# Designing a minibinder for a Nocardia 2OG-Fe(II) oxygenase

The target, a 2OG-Fe(II) oxygenase from Nocardia: MGKHSLRSESRPFVRYADLRGLMRLFAAQRFVHLPGLIGPDQAEYLLHSTEGRARRRVRCGLENVSWEEQDLVAGDPGYEFYRHPKLTTMIQALAEPVTIDSLMCWTSRYGPGEYINPHRDRAGTVQVLVCLESVSSRDHGGSLVVAGVELFLRAGDAIVFDATRLEHSTTPLVASIAEPMPARTVLVGRYYT

The starting minibinder: RYLFVDLLRETKRLPPKIAKIVKKILRKIEKIILEKVKDEEKRQEIIEFLFDIVEELIEEANK

A model of the two together, with the target as the first chain:
Amino acid sequence: MGKHSLRSESRPFVRYADLRGLMRLFAAQRFVHLPGLIGPDQAEYLLHSTEGRARRRVRCGLENVSWEEQDLVAGDPGYEFYRHPKLTTMIQALAEPVTIDSLMCWTSRYGPGEYINPHRDRAGTVQVLVCLESVSSRDHGGSLVVAGVELFLRAGDAIVFDATRLEHSTTPLVASIAEPMPARTVLVGRYYT
Amino acid sequence: RYLFVDLLRETKRLPPKIAKIVKKILRKIEKIILEKVKDEEKRQEIIEFLFDIVEELIEEANK
Repeated sequence: MGKHSLRSESRPFVRYADLRGLMRLFAAQRFVHLPGLIGPDQAEYLLHSTEGRARRRVRCGLENVSWEEQDLVAGDPGYEFYRHPKLTTMIQALAEPVTIDSLMCWTSRYGPGEYINPHRDRAGTVQVLVCLESVSSRDHGGSLVVAGVELFLRAGDAIVFDATRLEHSTTPLVASIAEPMPARTVLVGRYYT
Repeated sequence: RYLFVDLLRETKRLPPKIAKIVKKILRKIEKIILEKVKDEEKRQEIIEFLFDIVEELIEEANK
């Protein structure tokens, strides 16, 4: 049902009607939370489309500041998702007056205890994170913190933010009896001028 | 750990032949830093310097 339904319902985006409101919010705070940007079936499709892609372990010298990354390229479903006209039209409107010219795309996957410490990115004009996989509740960690605001993203939820300007981090994933191997996977699109 | 993750990612914005050469150089520098520079503040200073260089190369390549 899921894979078959995804192909027959290839709609990468839930409709957002208030672009001007998003533009005002982004101008004021430099991030926009987009719950349900895509449906859970599309998030699952994108997650599974990365199976077989090489994973690279990233480690910080700080304990548990680590994760895995998969670089995506043109033609990969996750990369093409970030090239979709409905998304790029929204991103370009949020980025005004700057013209968006190019894209880098990857996934980041966190396991038990893992997180990224507070930081600002060194590059990019606008960055989008789409949650592909999450823990069952924020009690198990995995929240994104952007400019001091804690956002727990479920599969299909997204955020658009100015990652070079806004400090951000995640909360550590917490293993429990109910979720002994928690995982958080995000699809990252970094847009450039 | 964040030594060269974003830095190596940014080299992909260079022409492919140049990107390959720059990536090889950066990997050699990373080995030296990890072995000989233990101070995290100094590591970050070197990383920021290398970012500035890579950004300048990208700007020149896009002219």

Every structure and binding outcome here is predicted by computation, and none is measured.

## Candidate 1

What do Val5Leu and Glu10Phe, in the binder's first helix, do to the starting design?

The pair underperforms in silico. Both mutations add hydrophobic bulk, but neither design docks convincingly, so no contacts explain the difference. The starting design remains the template, the best design so far and the basis for the next candidate.

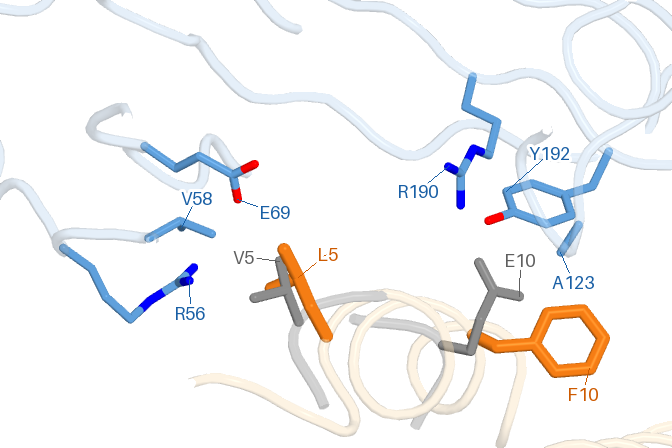
Val5Leu and Glu10Phe near target Val58, Arg190 and Tyr192, with old side chains gray, new ones orange and target residues blue. These views use one predicted model apiece and draw its polar contacts as dashes; the description keeps to bonds found in a majority of the models.

## Candidate 2

How does Arg1Leu, at the binder's N-terminus, fare?

It brings a large predicted gain and becomes the template. The binder now settles into a defined position, with the backbone of Leu1 hydrogen-bonding to target Glu63. That bond needs no particular side chain, so it does not explain the preference. Shedding a flexible, positive side chain may help.

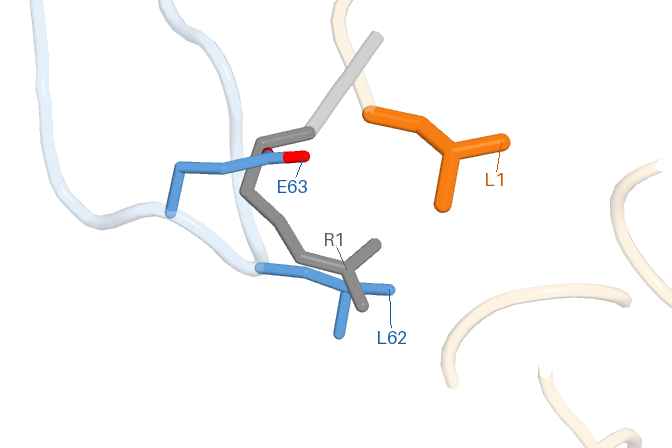
Arg1Leu beside target Leu62 and Glu63, with the old binder laid onto the new pose.

## Candidate 3

What follows from Tyr2Phe in the binder's N-terminal loop?

This mutation is predicted to weaken binding sharply. In the template, Tyr2 rests against target Cys60, Trp67, Ile116, His119 and Asp121, and hydrogen-bonds to Asp121. Phenylalanine keeps the ring but lacks the hydroxyl, and the docking becomes uncertain, suggesting that this polar group helps anchor the binder.

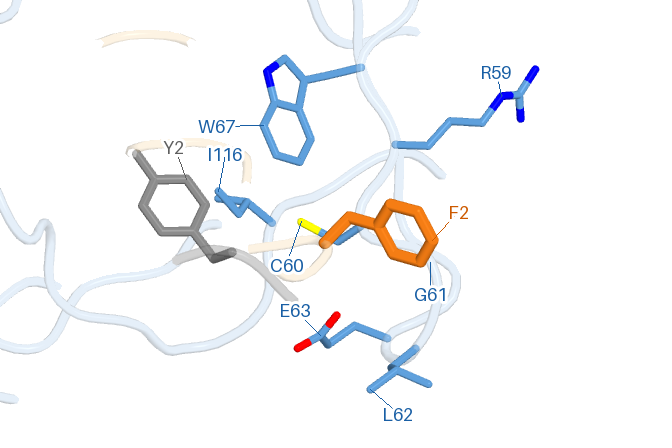
Tyr2Phe overlaid on the template's pose, near target Cys60, Trp67 and Ile116.

## Candidate 4

What happens when the same loop takes Leu1Met and Tyr2Leu?

The result is a large predicted loss. No reliable pose remains to show Leu1's bond to target Glu63 or Tyr2's contacts. Leucine has neither tyrosine's ring nor its hydroxyl, which fits the previous result, though Met1 may contribute.

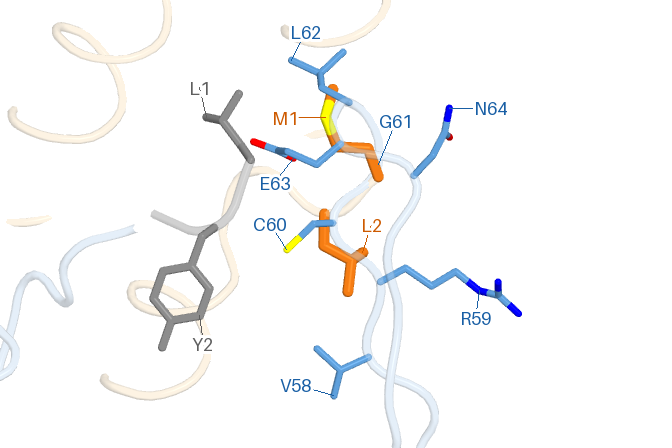
Leu1Met and Tyr2Leu overlaid on the template's pose, near target Cys60, Leu62 and Glu63.

## Candidate 5

How do Leu1Val and, in the binder's third helix, Phe51Pro compare with the template?

They underperform badly in silico. The template's Leu1 bonds to target Glu63 and its Phe51 lies against target Arg122, whereas the candidate has no dependable placement. Proline lacks a backbone amide hydrogen and may disrupt the helix, but its effect cannot be separated from valine's.

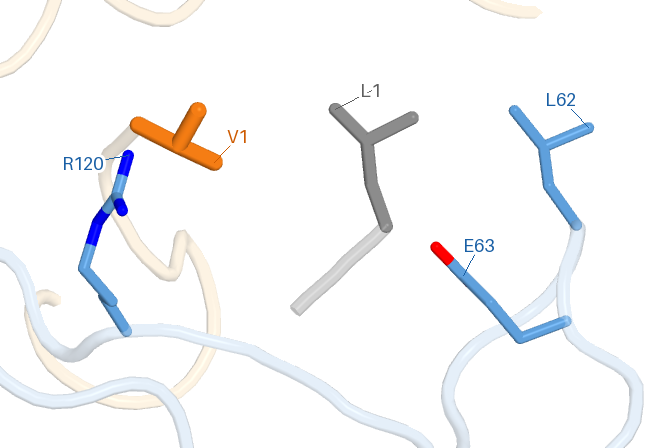
Leu1Val overlaid on the template's pose, beside target Leu62, Glu63 and Arg120.

## Candidate 6

What comes of pairing Arg13Asn in the first helix with Phe51Leu in the third?

Predicted binding weakens greatly, and the pose becomes uncertain. The long side chain of binder Arg13 lies against target Met104 and Tyr192, which asparagine may be too short to reach. Leucine also replaces the ring touching target Arg122, so this candidate alone cannot assign the blame.

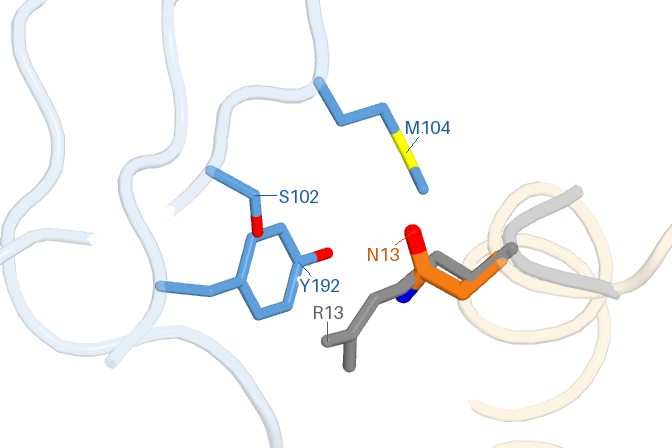
Arg13Asn overlaid on the template's pose, near target Met104 and Tyr192.

## Candidate 7

What is the effect of Asp6Glu in the first helix together with Phe51Arg?

A large predicted loss follows, with no convincing docking. Binder Asp6 forms a salt bridge with target Arg190 and hydrogen-bonds to the backbone of Arg122, despite the nearby negative Asp121. Glutamate's extra length could upset that geometry, while binder Arg51 could repel target Arg122.

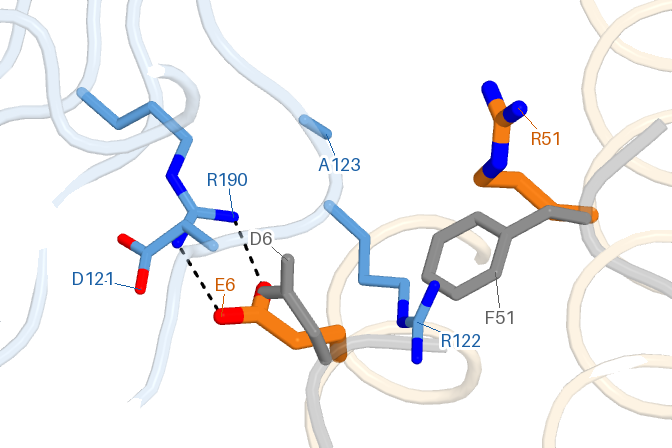
Asp6Glu and Phe51Arg near target Asp121, Arg122 and Arg190.

## Candidate 8

Where do Leu1Gln and Glu10Val leave the design?

They leave it far behind the template in silico, without a trustworthy pose. Binder Glu10 touches target Ala123 and Tyr192, hydrogen-bonds to Tyr192 and forms a salt bridge with Arg190. Valine can make neither polar interaction, a plausible cause, although the residue bonding to target Glu63 changes too.

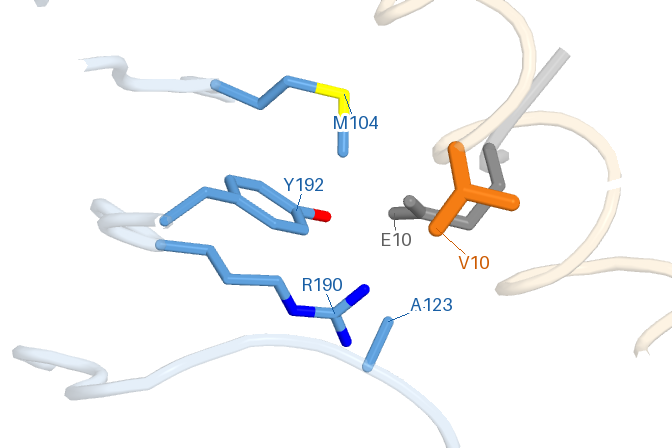
Glu10Val near target Ala123, Arg190 and Tyr192.

## Candidate 9

How does the first helix respond to Glu10Gly and Lys12Arg?

The pair is predicted to weaken binding severely, and no clear binding mode emerges. Glycine removes the carboxylate facing target Arg190 and may loosen the helix. Binder Lys12 forms a salt bridge with target Asp71, close to the positive Arg56, where arginine keeps the charge but may fit less well.

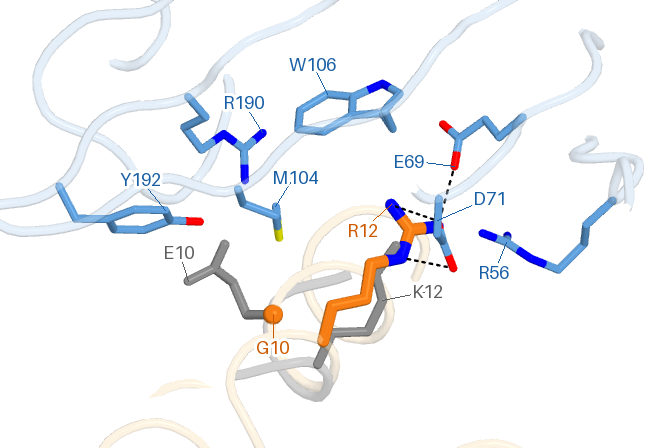
Glu10Gly and Lys12Arg near target Arg56, Asp71, Arg190 and Tyr192.

## Candidate 10

What does Phe51Tyr do on its own?

It causes a large predicted loss. Tyrosine still lies against target Arg122, but the binder shifts. Its Tyr2 stops packing against target Asp121, while its Arg9 gains a salt bridge to Asp71 and nears the like-charged Arg56. Binder Asp6 and Lys12 also move away from like charges, so the contacts give a mixed picture. The added hydroxyl may be hard to accommodate in the original pose.

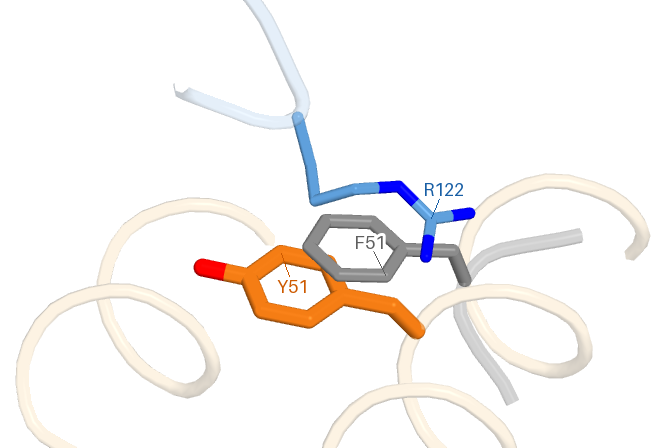
Phe51Tyr beside target Arg122.

## Candidate 11

What results from Arg9Tyr and Glu10Leu, neighbors in the first helix?

This candidate underperforms by a wide margin in silico and docks differently. Binder Arg9 pairs with target Glu69 and lies against Met104 and Trp106, near Arg190. Tyr9 instead touches Ser102, Met104 and Tyr192, while Leu10 makes no lasting contact. Losing the salt bridges to Glu69 and Arg190 probably removes what holds the helix in register.

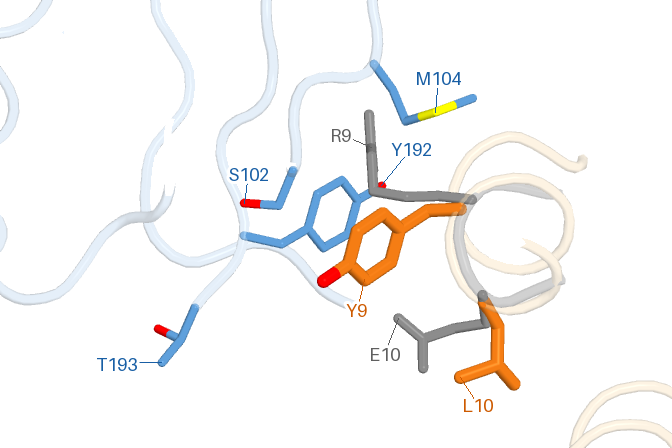
Arg9Tyr and Glu10Leu near target Ser102, Met104 and Tyr192, with the old binder laid onto the new pose.

## Candidate 12

How does the binder fare with Asp6Asn and, in the third helix, Glu56Ala?

The pair outperforms the template in silico and replaces it. Asn6 hydrogen-bonds to target His119, giving up aspartate's bonds to Arg190 and Arg122 but escaping repulsion from Asp121. Binder Leu3 gains contact with target Asn117, Val5 trades Val58 for Val65 and a backbone bond to Glu63, and Glu10 stops packing against Ala123 and Tyr192.

Binder position 56 makes no steady target contact either way, though alanine could stabilize its helix. Neither mutation can be credited alone.

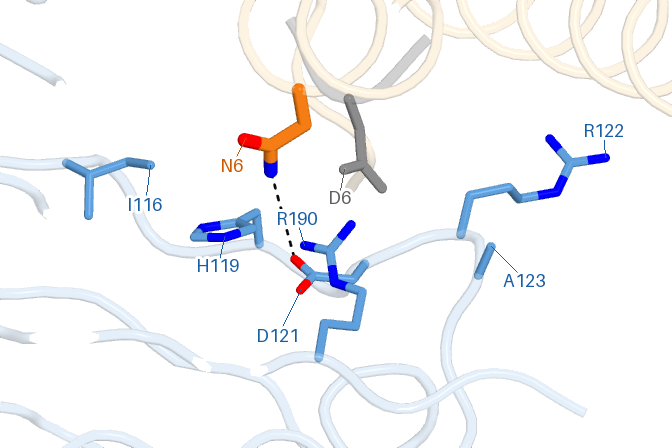
Asp6Asn near target His119, Asp121 and Arg190.

## Candidate 13

What do Val5Phe and Arg9Tyr do in the first helix?

They are predicted to weaken binding markedly, leaving the docking unresolved. Binder Val5 nestles against target Cys60, Val65 and Trp67, where phenylalanine may be too bulky. Tyr9 again cannot supply arginine's salt bridge to target Glu69. Either change could be responsible.

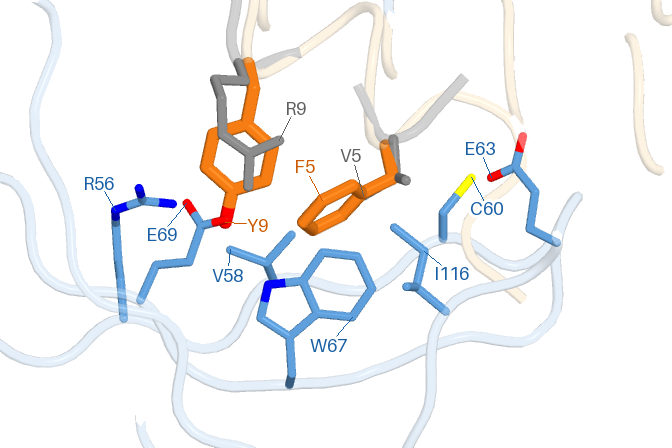
Val5Phe and Arg9Tyr overlaid on the template's pose, near target Cys60, Trp67 and Glu69.

## Candidate 14

What happens with Leu3Ser in the N-terminal loop and Asn6Asp, which restores the original residue?

The result is a predicted gain, and this becomes the template, with Ala56 retained. Leu3 touches target Glu63, Ile116, Asn117 and His119. The smaller Ser3 keeps the His119 contact and hydrogen-bonds to Glu63. Asp6 exchanges asparagine's His119 bond for the Arg190 salt bridge, again beside Asp121.

Binder Val5 returns to target Val58, losing Val65 and its Glu63 bond. Binder Glu10 packs against Tyr192 again, Leu34 reaches Gly61, and Lys12 loses a salt bridge to Glu69. Serine's hydrogen bond may help, but it is not tested alone.

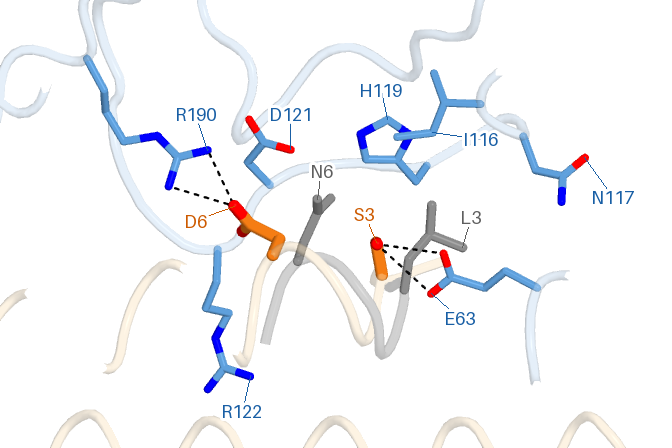
Leu3Ser and Asn6Asp near target Glu63, His119, Asp121 and Arg190.

## Candidate 15

What does Phe51Leu do by itself?

Predicted binding is essentially unchanged, and the template stays. Leucine still lies against target Arg122, although binder Glu48 loses a hydrogen bond to that residue. An aromatic ring therefore seems dispensable here. This points toward Arg13Asn as the problem in candidate 6, though that candidate has a different template.

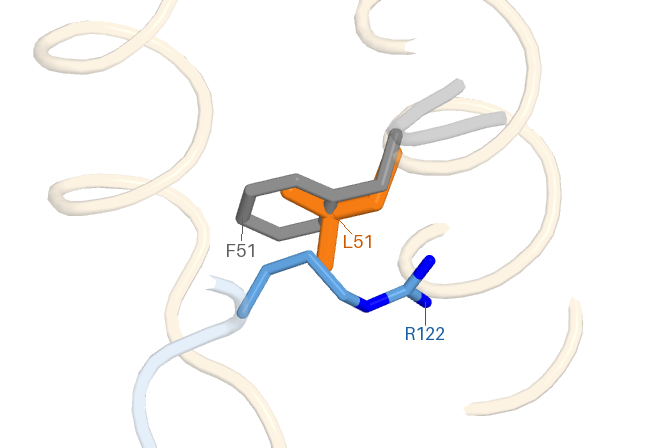
Phe51Leu beside target Arg122.

## What this target wants

Candidate 14 is the best design overall. It carries Arg1Leu, Leu3Ser and Glu56Ala, has a confidently modelled interface and far outperforms the starting design in silico.

Its sequence: LYSFVDLLRETKRLPPKIAKIVKKILRKIEKIILEKVKDEEKRQEIIEFLFDIVEALIEEANK

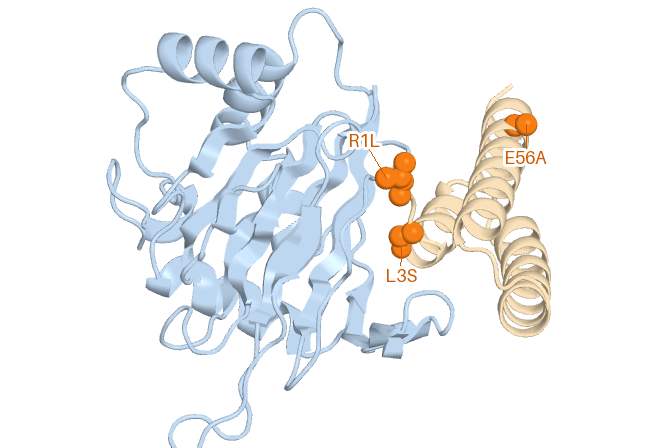
The final complex, with the target pale blue, the binder pale orange and side chains that differ from the start as orange spheres.

The predictions favor an interface built on the binder's N-terminal loop and first helix. Leucine is preferred to arginine at position 1, whose backbone ends up bonded to that of target Arg120. Tyrosine is favored at position 2, finally lying along target Arg120, Asp121 and Arg122, and serine at position 3 suits target Glu63. Binder Phe4 and the compact Val5 cover the patch formed by target Val58, Cys60, Leu62 and Trp67.

Along the helix, the favored designs match charges: binder Glu10 with target Arg190, Arg9 with Glu69, and Lys12 with Asp71. Position 6 accepts aspartate or asparagine, and the long Arg13 reaches target Met104 and Tyr192. Much of this evidence comes from paired mutations, so individual roles remain inferred.

Farther along the binder, Glu30, Ile33, Leu34 and Arg43 surround target Leu62, while Asp52 and Glu55 form salt bridges with Arg122. Beside them, position 51 accepts phenylalanine or leucine.

The predictions most directly disfavor removing the hydroxyl at binder position 2 or adding one at 51. Less certainly, they argue against extra bulk at 5, uncharged residues at 9 or 10, a shorter side chain at 13, and proline or arginine at 51.